# Fitting a minibinder to the strand edges of a DUF402 protein

An exposed β-strand edge offers backbone hydrogen bonds, but a partner must also suit the side chains around it. On this DUF402 domain-containing protein from Lactobacillales, those include aromatic rings, aliphatic patches and charges of both signs.

Target: MTEADGRRWVTREPALVYFHKHYWFNIITMIRDNGVSYYCNLASPAVLDKEALKYIDYDLDVKVFPNGEKRLLDVDEYEDHGKKWQYSKDTDKILKSNVMTLVDWINNEKGPFSKEYVEIWYNRYLELSRRQ

Starting minibinder: MTKEEAKELFRKYFREANGFPEDDQLILFIMNKPLPKAGGKIVVIKPKLFEENGKLKLDFEVYTEDR

The predicted pose of the binder on its target:
Amino acid sequence: MTEADGRRWVTREPALVYFHKHYWFNIITMIRDNGVSYYCNLASPAVLDKEALKYIDYDLDVKVFPNGEKRLLDVDEYEDHGKKWQYSKDTDKILKSNVMTLVDWINNEKGPFSKEYVEIWYNRYLELSRRQ
Amino acid sequence: MTKEEAKELFRKYFREANGFPEDDQLILFIMNKPLPKAGGKIVVIKPKLFEENGKLKLDFEVYTEDR
């Protein structure tokens, strides 16, 4: 199952997912032939609940392209779901504040946006996969 | 490996990935599993245990729940 042939394994893309106990985003690091890109979901802080990791997704996303360009996505979907589920003013305020924090992290190559971070965790992924 | 031993391995995996208590962050590897866009719903990431060539392997199941 996990050990595809060489062609499938080469086309398989590892994803590193960064979760935080207090920040309202999680960050997917995608390693591709054309470089590293990031897909940052605005979401509730993650919680560990027995044998599961859980968070609430809010649709709002920031994509970071390999060339460093940032793009805010799905604002319309966020607004539609905010009406449907009646997100509070406090929730909206926190999400918008966390977009600003996220952009600051991206611009300063903080945490998951540093090259050292990606190399360390990709190598750790390879080690853990071999032990399984 | 027993089922209980596999559950303990999962807990160690979370701790080895910069567990929440000390760093407030957690790194999780999700191979070939897209995270869903789930507008206002709870996303759940749960370990899935399976057997391959007589060895117990760990993977992840990803799904949504209503709030």
């Amino acid at each position: 199952m996990t050990e595809a042939d060489g062609r499938r394994w080469v086309t398989r893309e590892p994803a590193l997912v960064y979760f935080h106990k207090h920040y309202w985003f999680n960050i997917i690091t995608m390693i591709r032939d054309n470089g590293v890109s990031y897909y940052c979901n605005l979401a509730s802080p993650a919680v560990l609940d027995k044998e599961a990791l859980k968070y609430i997704d809010y649709d709002l996303d920031v994509k970071v392209f390999p060339n460093g360009e940032k793009r805010l996505l799905d604002v319309d979907e966020y607004e539609d779901h905010g009406k449907k589920w009646q997100y509070s003013k406090d929730t909206d305020k926190i999400l918008k504040s966390n977009v600003m924090t996220l952009v600051d992290w991206i611009n300063n190559e903080k945490g998951p946006f540093s090259k050292e971070y990606v190399e360390i965790w990709y190598n750790r992924y390879l080690e853990l996969s071999r032990r399984q | 490996m027993t089922k209980e031993e596999a559950k303990e391995l999962f807990r160690k995996y979370f701790r080895e990935a910069n567990g929440f208590p000390e760093d407030d962050q957690l790194i999780l590897f999700i191979m070939n599993k897209p995270l869903p866009k789930a507008g206002g719903k709870i996303v759940v990431i749960k370990p899935k245990l399976f057997e391959e060539n007589g060895k117990l392997k760990l993977d992840f199941e990803v799904y949504t729940e209503d709030r």

The 67-residue binder pairs its first strand with target A15 to F19, and its second with target L53 to D57. All structures and outcomes here are computed, and none has been checked by experiment. Each mutant is built on and compared with the reference, the best design so far.

## N18Q + F29W + G40D

Does the interface have use for larger side chains? Helix residue N18 touches target W121, first-strand F29 meets target L16, W121 and Y125, and second-strand G40 pairs with the backbone of target D57.

Predicted affinity hardly moves, so the start remains the reference. W29 spreads onto target P14, A15 and Y122, and D40 reaches target W85, but Q18 disengages and backbone bonds beside D40 disappear. Gains and losses may cancel.

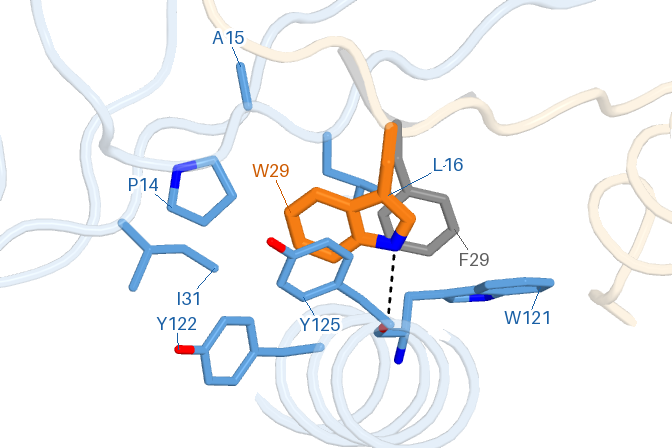
F29W, with the old side chain gray and the new orange, near target L16, W121 and Y125 in blue. Each close-up shows one of several predicted models, with close polar atoms joined by dashes; a bond that most other predictions lack is treated as absent in the text.

## N18Q + F20N

What if N18Q accompanies a polar replacement for loop residue F20, which rests against target H20, K21, A46 and L48?

The modelled interaction is about as strong as before. Neither new residue keeps a steady contact, suggesting that the old packing is dispensable.

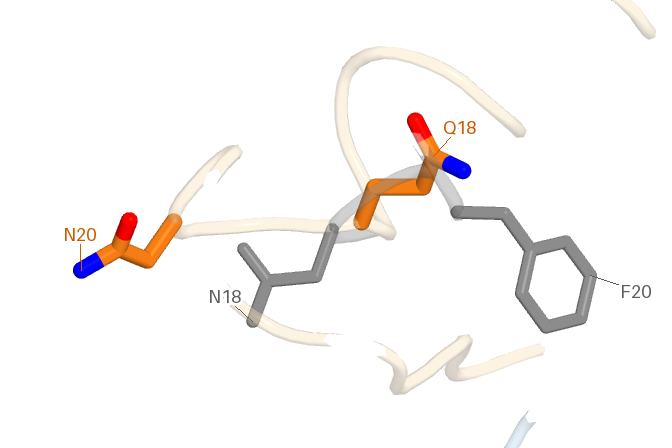
F20N and N18Q, with the old binder overlaid on the new pose.

## I27V + K37S

How much do I27 and K37 contribute? First-strand I27 touches target Y18, Y117 and W121, while loop residue K37 forms salt bridges with target D61, D74 and E77.

Predicted affinity is essentially unchanged. V27 loses target Y18, and S37 trades the bridges for contact with target R8 and a hydrogen bond to target D59. Exposed salt bridges compete with water, which may make them replaceable.

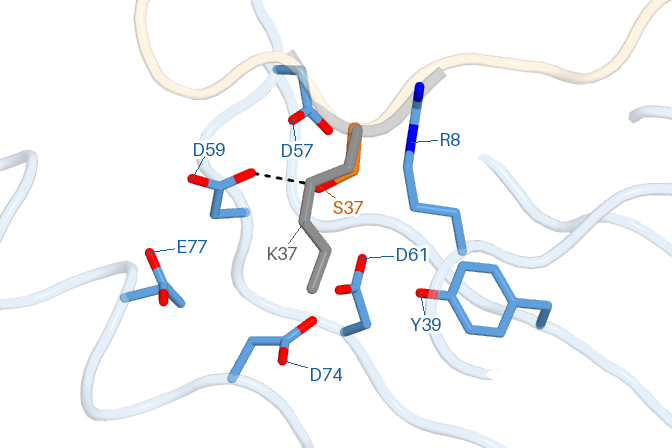
K37S with target R8, D59, D61, D74 and E77.

## N18V + F20I

Can branched hydrophobic residues replace N18, against target W121, and F20, against the patch around target L48?

The mutations leave predicted binding about level. Neither V18 nor I20 settles against the target, again implying that these positions contribute little.

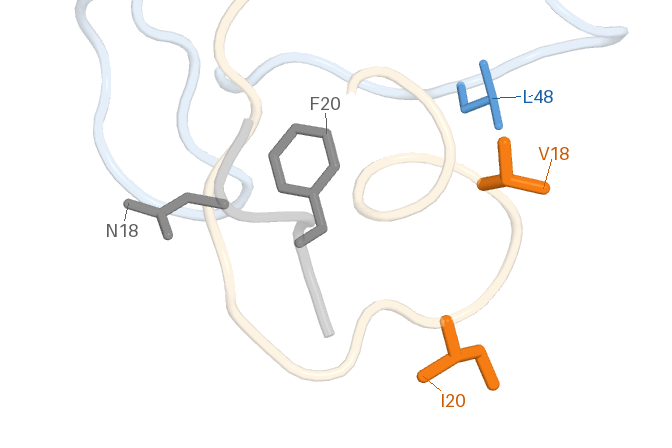
F20I and N18V near target L48, with the old binder overlaid on the new pose.

## Y13S + L28Y + V43D

What happens when the helix and both pairing strands change? Binder Y13 touches target L128. Binder L28 and V43 pair with target V17 and Y55 and lean on target F19 and Y55, respectively.

Predicted affinity falls sharply. No reliable pose emerges, so new contacts cannot be read. A charge at 43 beside an aromatic ring, or crowding at 28, could disrupt strand pairing, but neither is isolated.

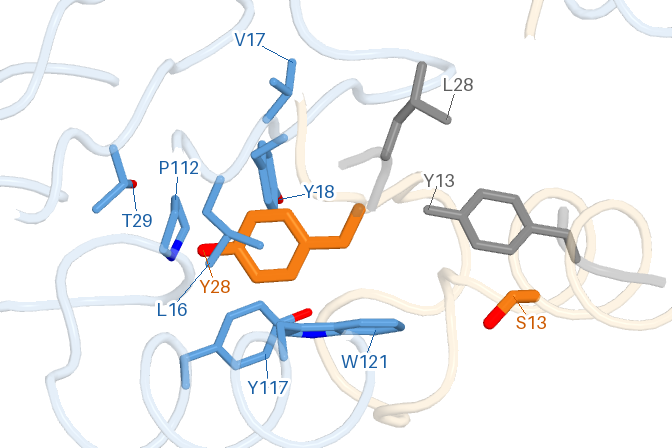
L28Y and Y13S with target V17, Y18, Y117 and W121.

## D24N + F29V

Are the charge at 24 and the ring at 29 needed? Loop residue D24 lies along target H20, K21 and H22, and F29 contacts target L16, W121 and Y125.

Predicted affinity holds steady. N24 keeps the backbone pairing with target K21, while V29 retains target L16 and Y125. With both valine and tryptophan tolerated, size at 29 seems unimportant in this pose.

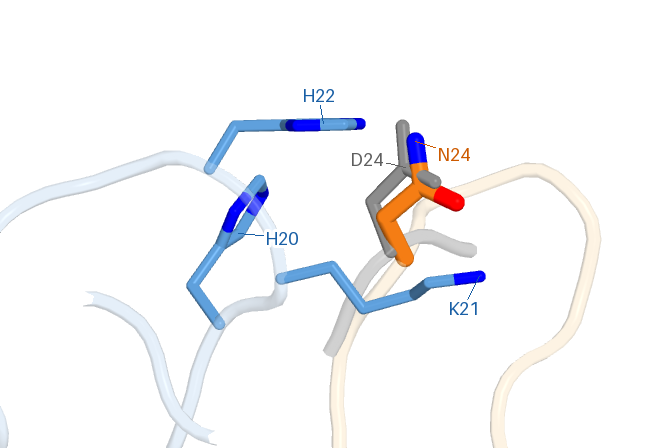
D24N beside target H20, K21 and H22.

## Q25D + L26E + K46R

What do acids do at the entrance to the first strand? Binder Q25 hydrogen-bonds to target Y18, and L26 pairs with target F19 and touches target L53. Second-strand K46 contacts target A52.

Predicted affinity rises, and this mutant becomes the reference. D25 hydrogen-bonds to target H22, E26 to target Y18 and Y117, and R46 to the backbone of target K50.

The strand also appears to slip by one residue. D25 takes over backbone pairing with target K21, and I27 inherits target F19 while meeting target L48 and L53. Because strand side chains alternate faces, this plausibly gives glutamate the tyrosine hydroxyls and isoleucine the hydrophobic patch. No single mutation can take the credit.

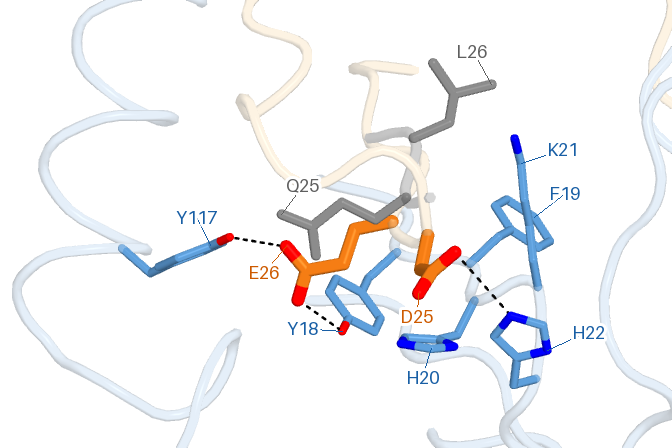
L26E and Q25D near target Y18, H22 and Y117, with the old binder overlaid on the new pose.

## G19W + D25S + I27E

How does another strand acid fare alongside two loop changes? Binder G19 grazes target W121, D25 bonds to target H22, and I27 sits against target K21, L48 and L53.

The combination is predicted to impair binding. W19 meets target W121 and S25 preserves the histidine bond, but E27 keeps only its backbone pairing. Placing a charge by the leucines is the likeliest cost.

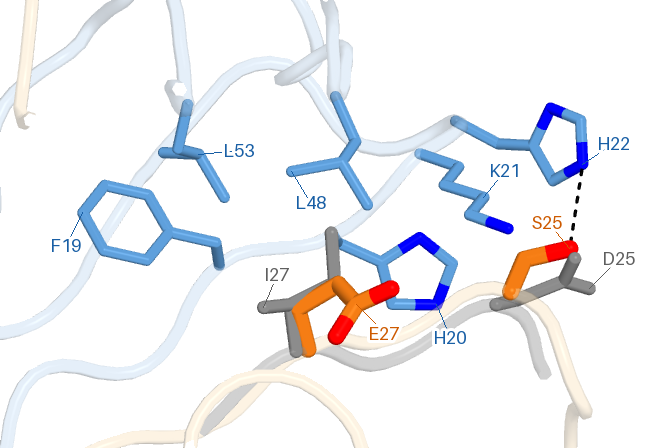
I27E and D25S with target F19, H22, L48 and L53.

## F20M + N32I + G40Y

Is there room for a ring at G40, the backbone partner of target D57, while two loops change? Binder F20 now only brushes target R124, and N32 touches target P14.

The modelled interaction gets weaker. Y40 contacts target I56, Y58, W85 and Y87, I32 meets target R12, and M20 has no steady partner. Binder A38 and G39 lose backbone bonds, so the ring may distort the adjoining turn.

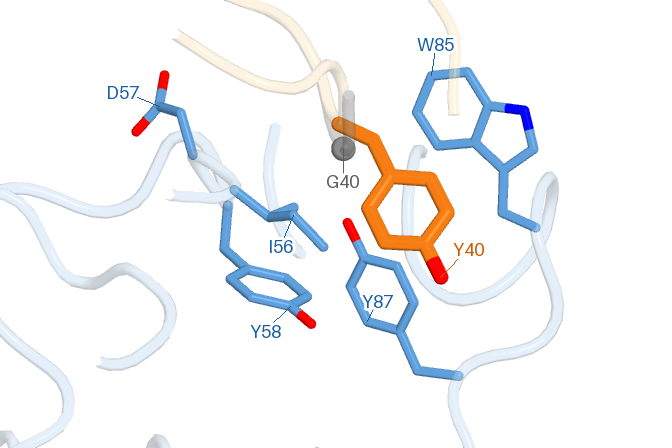
G40Y among target I56, D57, Y58, W85 and Y87.

## D25L + G40A + R67G

What about alanine at 40, with leucine at 25 and a trimmed terminus? Binder D25 engages target H20, K21 and H22, G40 pairs with target D57, and R67 skims target I56, W85 and Y87.

Predicted affinity is much lower. L25 retains only target H20, G67 disengages, and A40 meets target W85 and Y87 as the turn again loses bonds. Lost polar bonding at 25 probably contributes, though its share is uncertain.

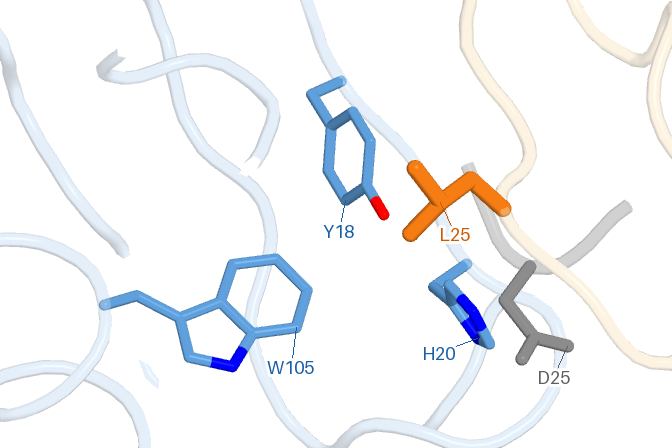
D25L near target Y18, H20 and W105, with the old binder overlaid on the new pose.

## K7R + P21E

Can peripheral residues make a difference? In the reference, helix residue K7 has no steady contact, and loop residue P21 barely reaches target Y117.

The pair is predicted to improve binding and is carried forward as the reference. E21 lies against target W121 and forms a salt bridge with target R124. R7 finds no partner, but nearby binder R11 engages target K50 and E51. Either the new charge pair or a resettled helix could account for the gain.

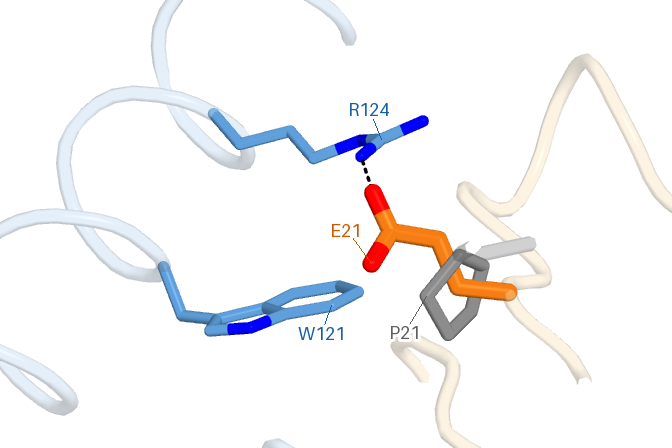
P21E with target W121 and R124, the old binder overlaid on the new pose.

## F10Q + K33N

Do helix residue F10 and loop residue K33 matter, when neither steadily touches the target?

Predicted affinity falls. N33 gains target V10 and Q10 makes no lasting contact, while binder R11 and R15 lose interactions around target L48 to E51. Perhaps F10 helps position the helix from within the binder.

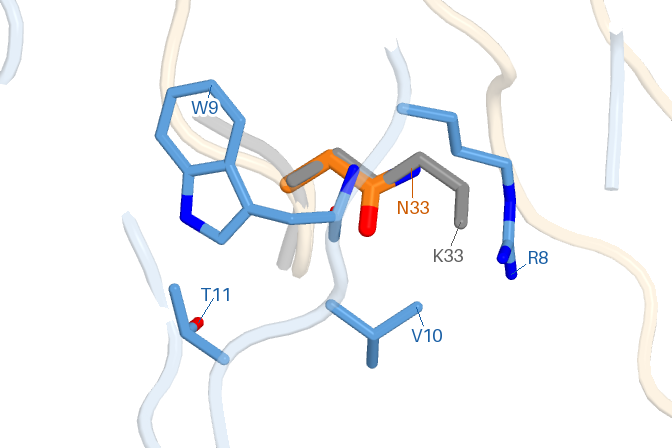
K33N beside target R8, W9, V10 and T11.

## E21P + M31K + R46K

What follows from two reversions and a lysine in the first strand? Binder E21 bridges to target R124, M31 pairs with target A15 and covers target V17, and R46 touches target A52.

The modelled interaction gets far weaker. The pose shifts, P21 disengages, and binder R11 releases target K50 and E51. K31 and K46 keep their predecessors' contacts. This fits a useful role for E21, though charge beside a valine may also hurt.

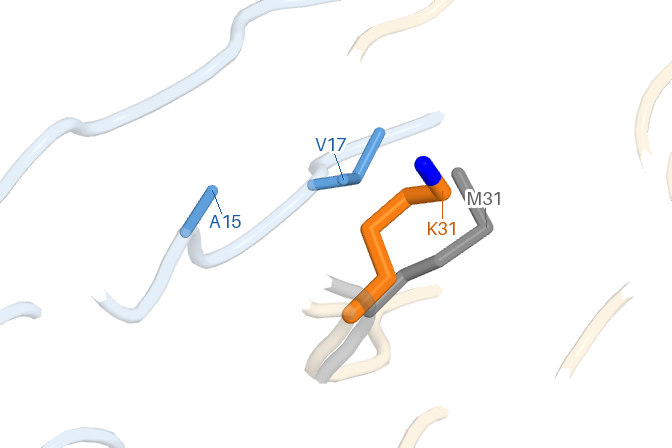
M31K with target A15 and V17.

## A17I + M31Y + I45F

Would more bulk suit the hydrophobic contacts? Helix residue A17 grazes target L128 and Q132, M31 covers target V17, and second-strand I45 meets target F19 and L53.

Predicted affinity falls steeply. The new residues keep the same partners, so their contacts do not explain it. Binder R11 again loses target K50 and E51, hinting that added bulk displaces the helix.

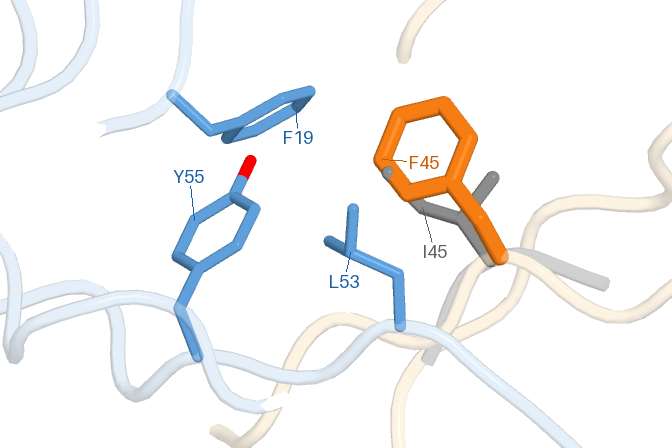
I45F with target F19, L53 and Y55.

## A17V + D24N + K37E

What does reversing the charge of K37 do, together with two milder mutations? It bridges to target D61, D74 and E77, while binder A17 skims target L128 and Q132, and D24's backbone bonds to target H22.

These mutations are predicted to impair binding severely. E37 loses the bridges, and V17 and N24 make only glancing contact. Since serine at 37 is tolerated in the starting design, repulsion from the acidic cluster is a likelier cause than missing bridges. V17 may contribute too.

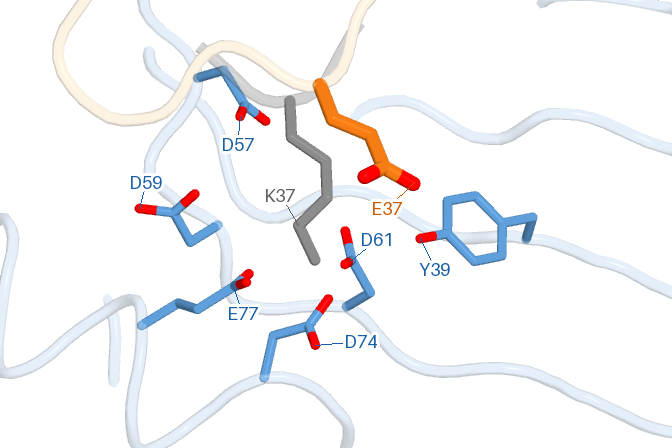
K37E with target D57, D59, D61, D74 and E77.

## A17K + N18Y

Could longer side chains on the helix help? Binder A17 and N18 both lightly touch target L128, and A17 also brushes target Q132.

Predicted affinity is lower, so the reference stands. K17 rests on target Q132 and Y18 gains nothing, while binder R11 and R15 lose contacts. Every mutant enlarging A17 fares worse, suggesting limited room, although each carries other mutations.

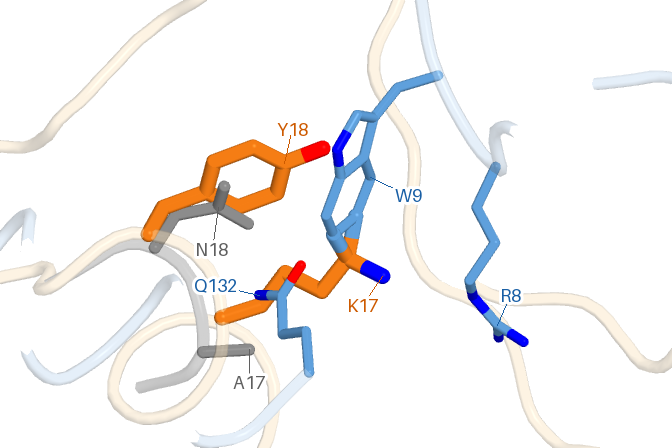
A17K and N18Y with target R8, W9 and Q132.

## K7R + P21E + Q25D + L26E + K46R

The best design carries these five mutations, and its predicted affinity is far higher than the start's.

Final sequence: MTKEEARELFRKYFREANGFEEDDDEILFIMNKPLPKAGGKIVVIRPKLFEENGKLKLDFEVYTEDR

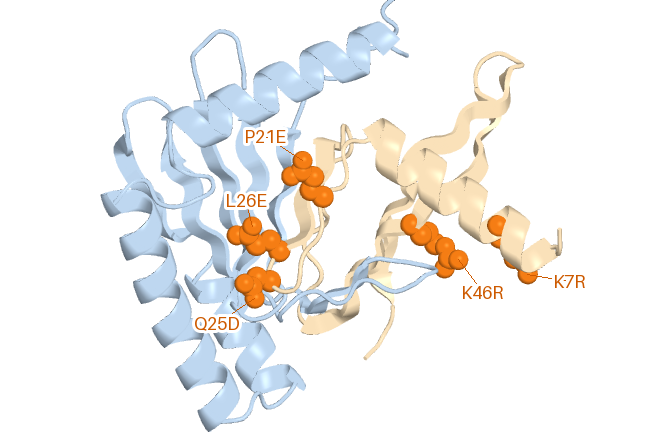
The final complex, with the target pale blue, the binder pale orange and the mutated side chains as orange spheres.

## What this target wants

The predictions favor backbone pairing along both target strand edges, lined with hydrophobic side chains. Binder I27, F29, M31 and I45 cover target V17, F19, L48 and L53, and binder V43 meets target Y55. On the other face, binder L28 and I30 meet the aromatics around target W121.

Around that core, they favor acids at binder 21, 25 and 26, facing target R124, H22 and Y18, respectively. The best model also holds binder R11 and R15 against the target's L48 to E51 loop. R7 and R46 arrive with the gains, but their own value is unresolved.

The predictions lean against acids at binder 27, 37 and 43, leucine at 25, added bulk at 17, 31 and 45, and a polar replacement for F10. Glycine looks the safest choice at 40, although aspartate is tolerated. Each of these cautions is inferred from mutations made in combination.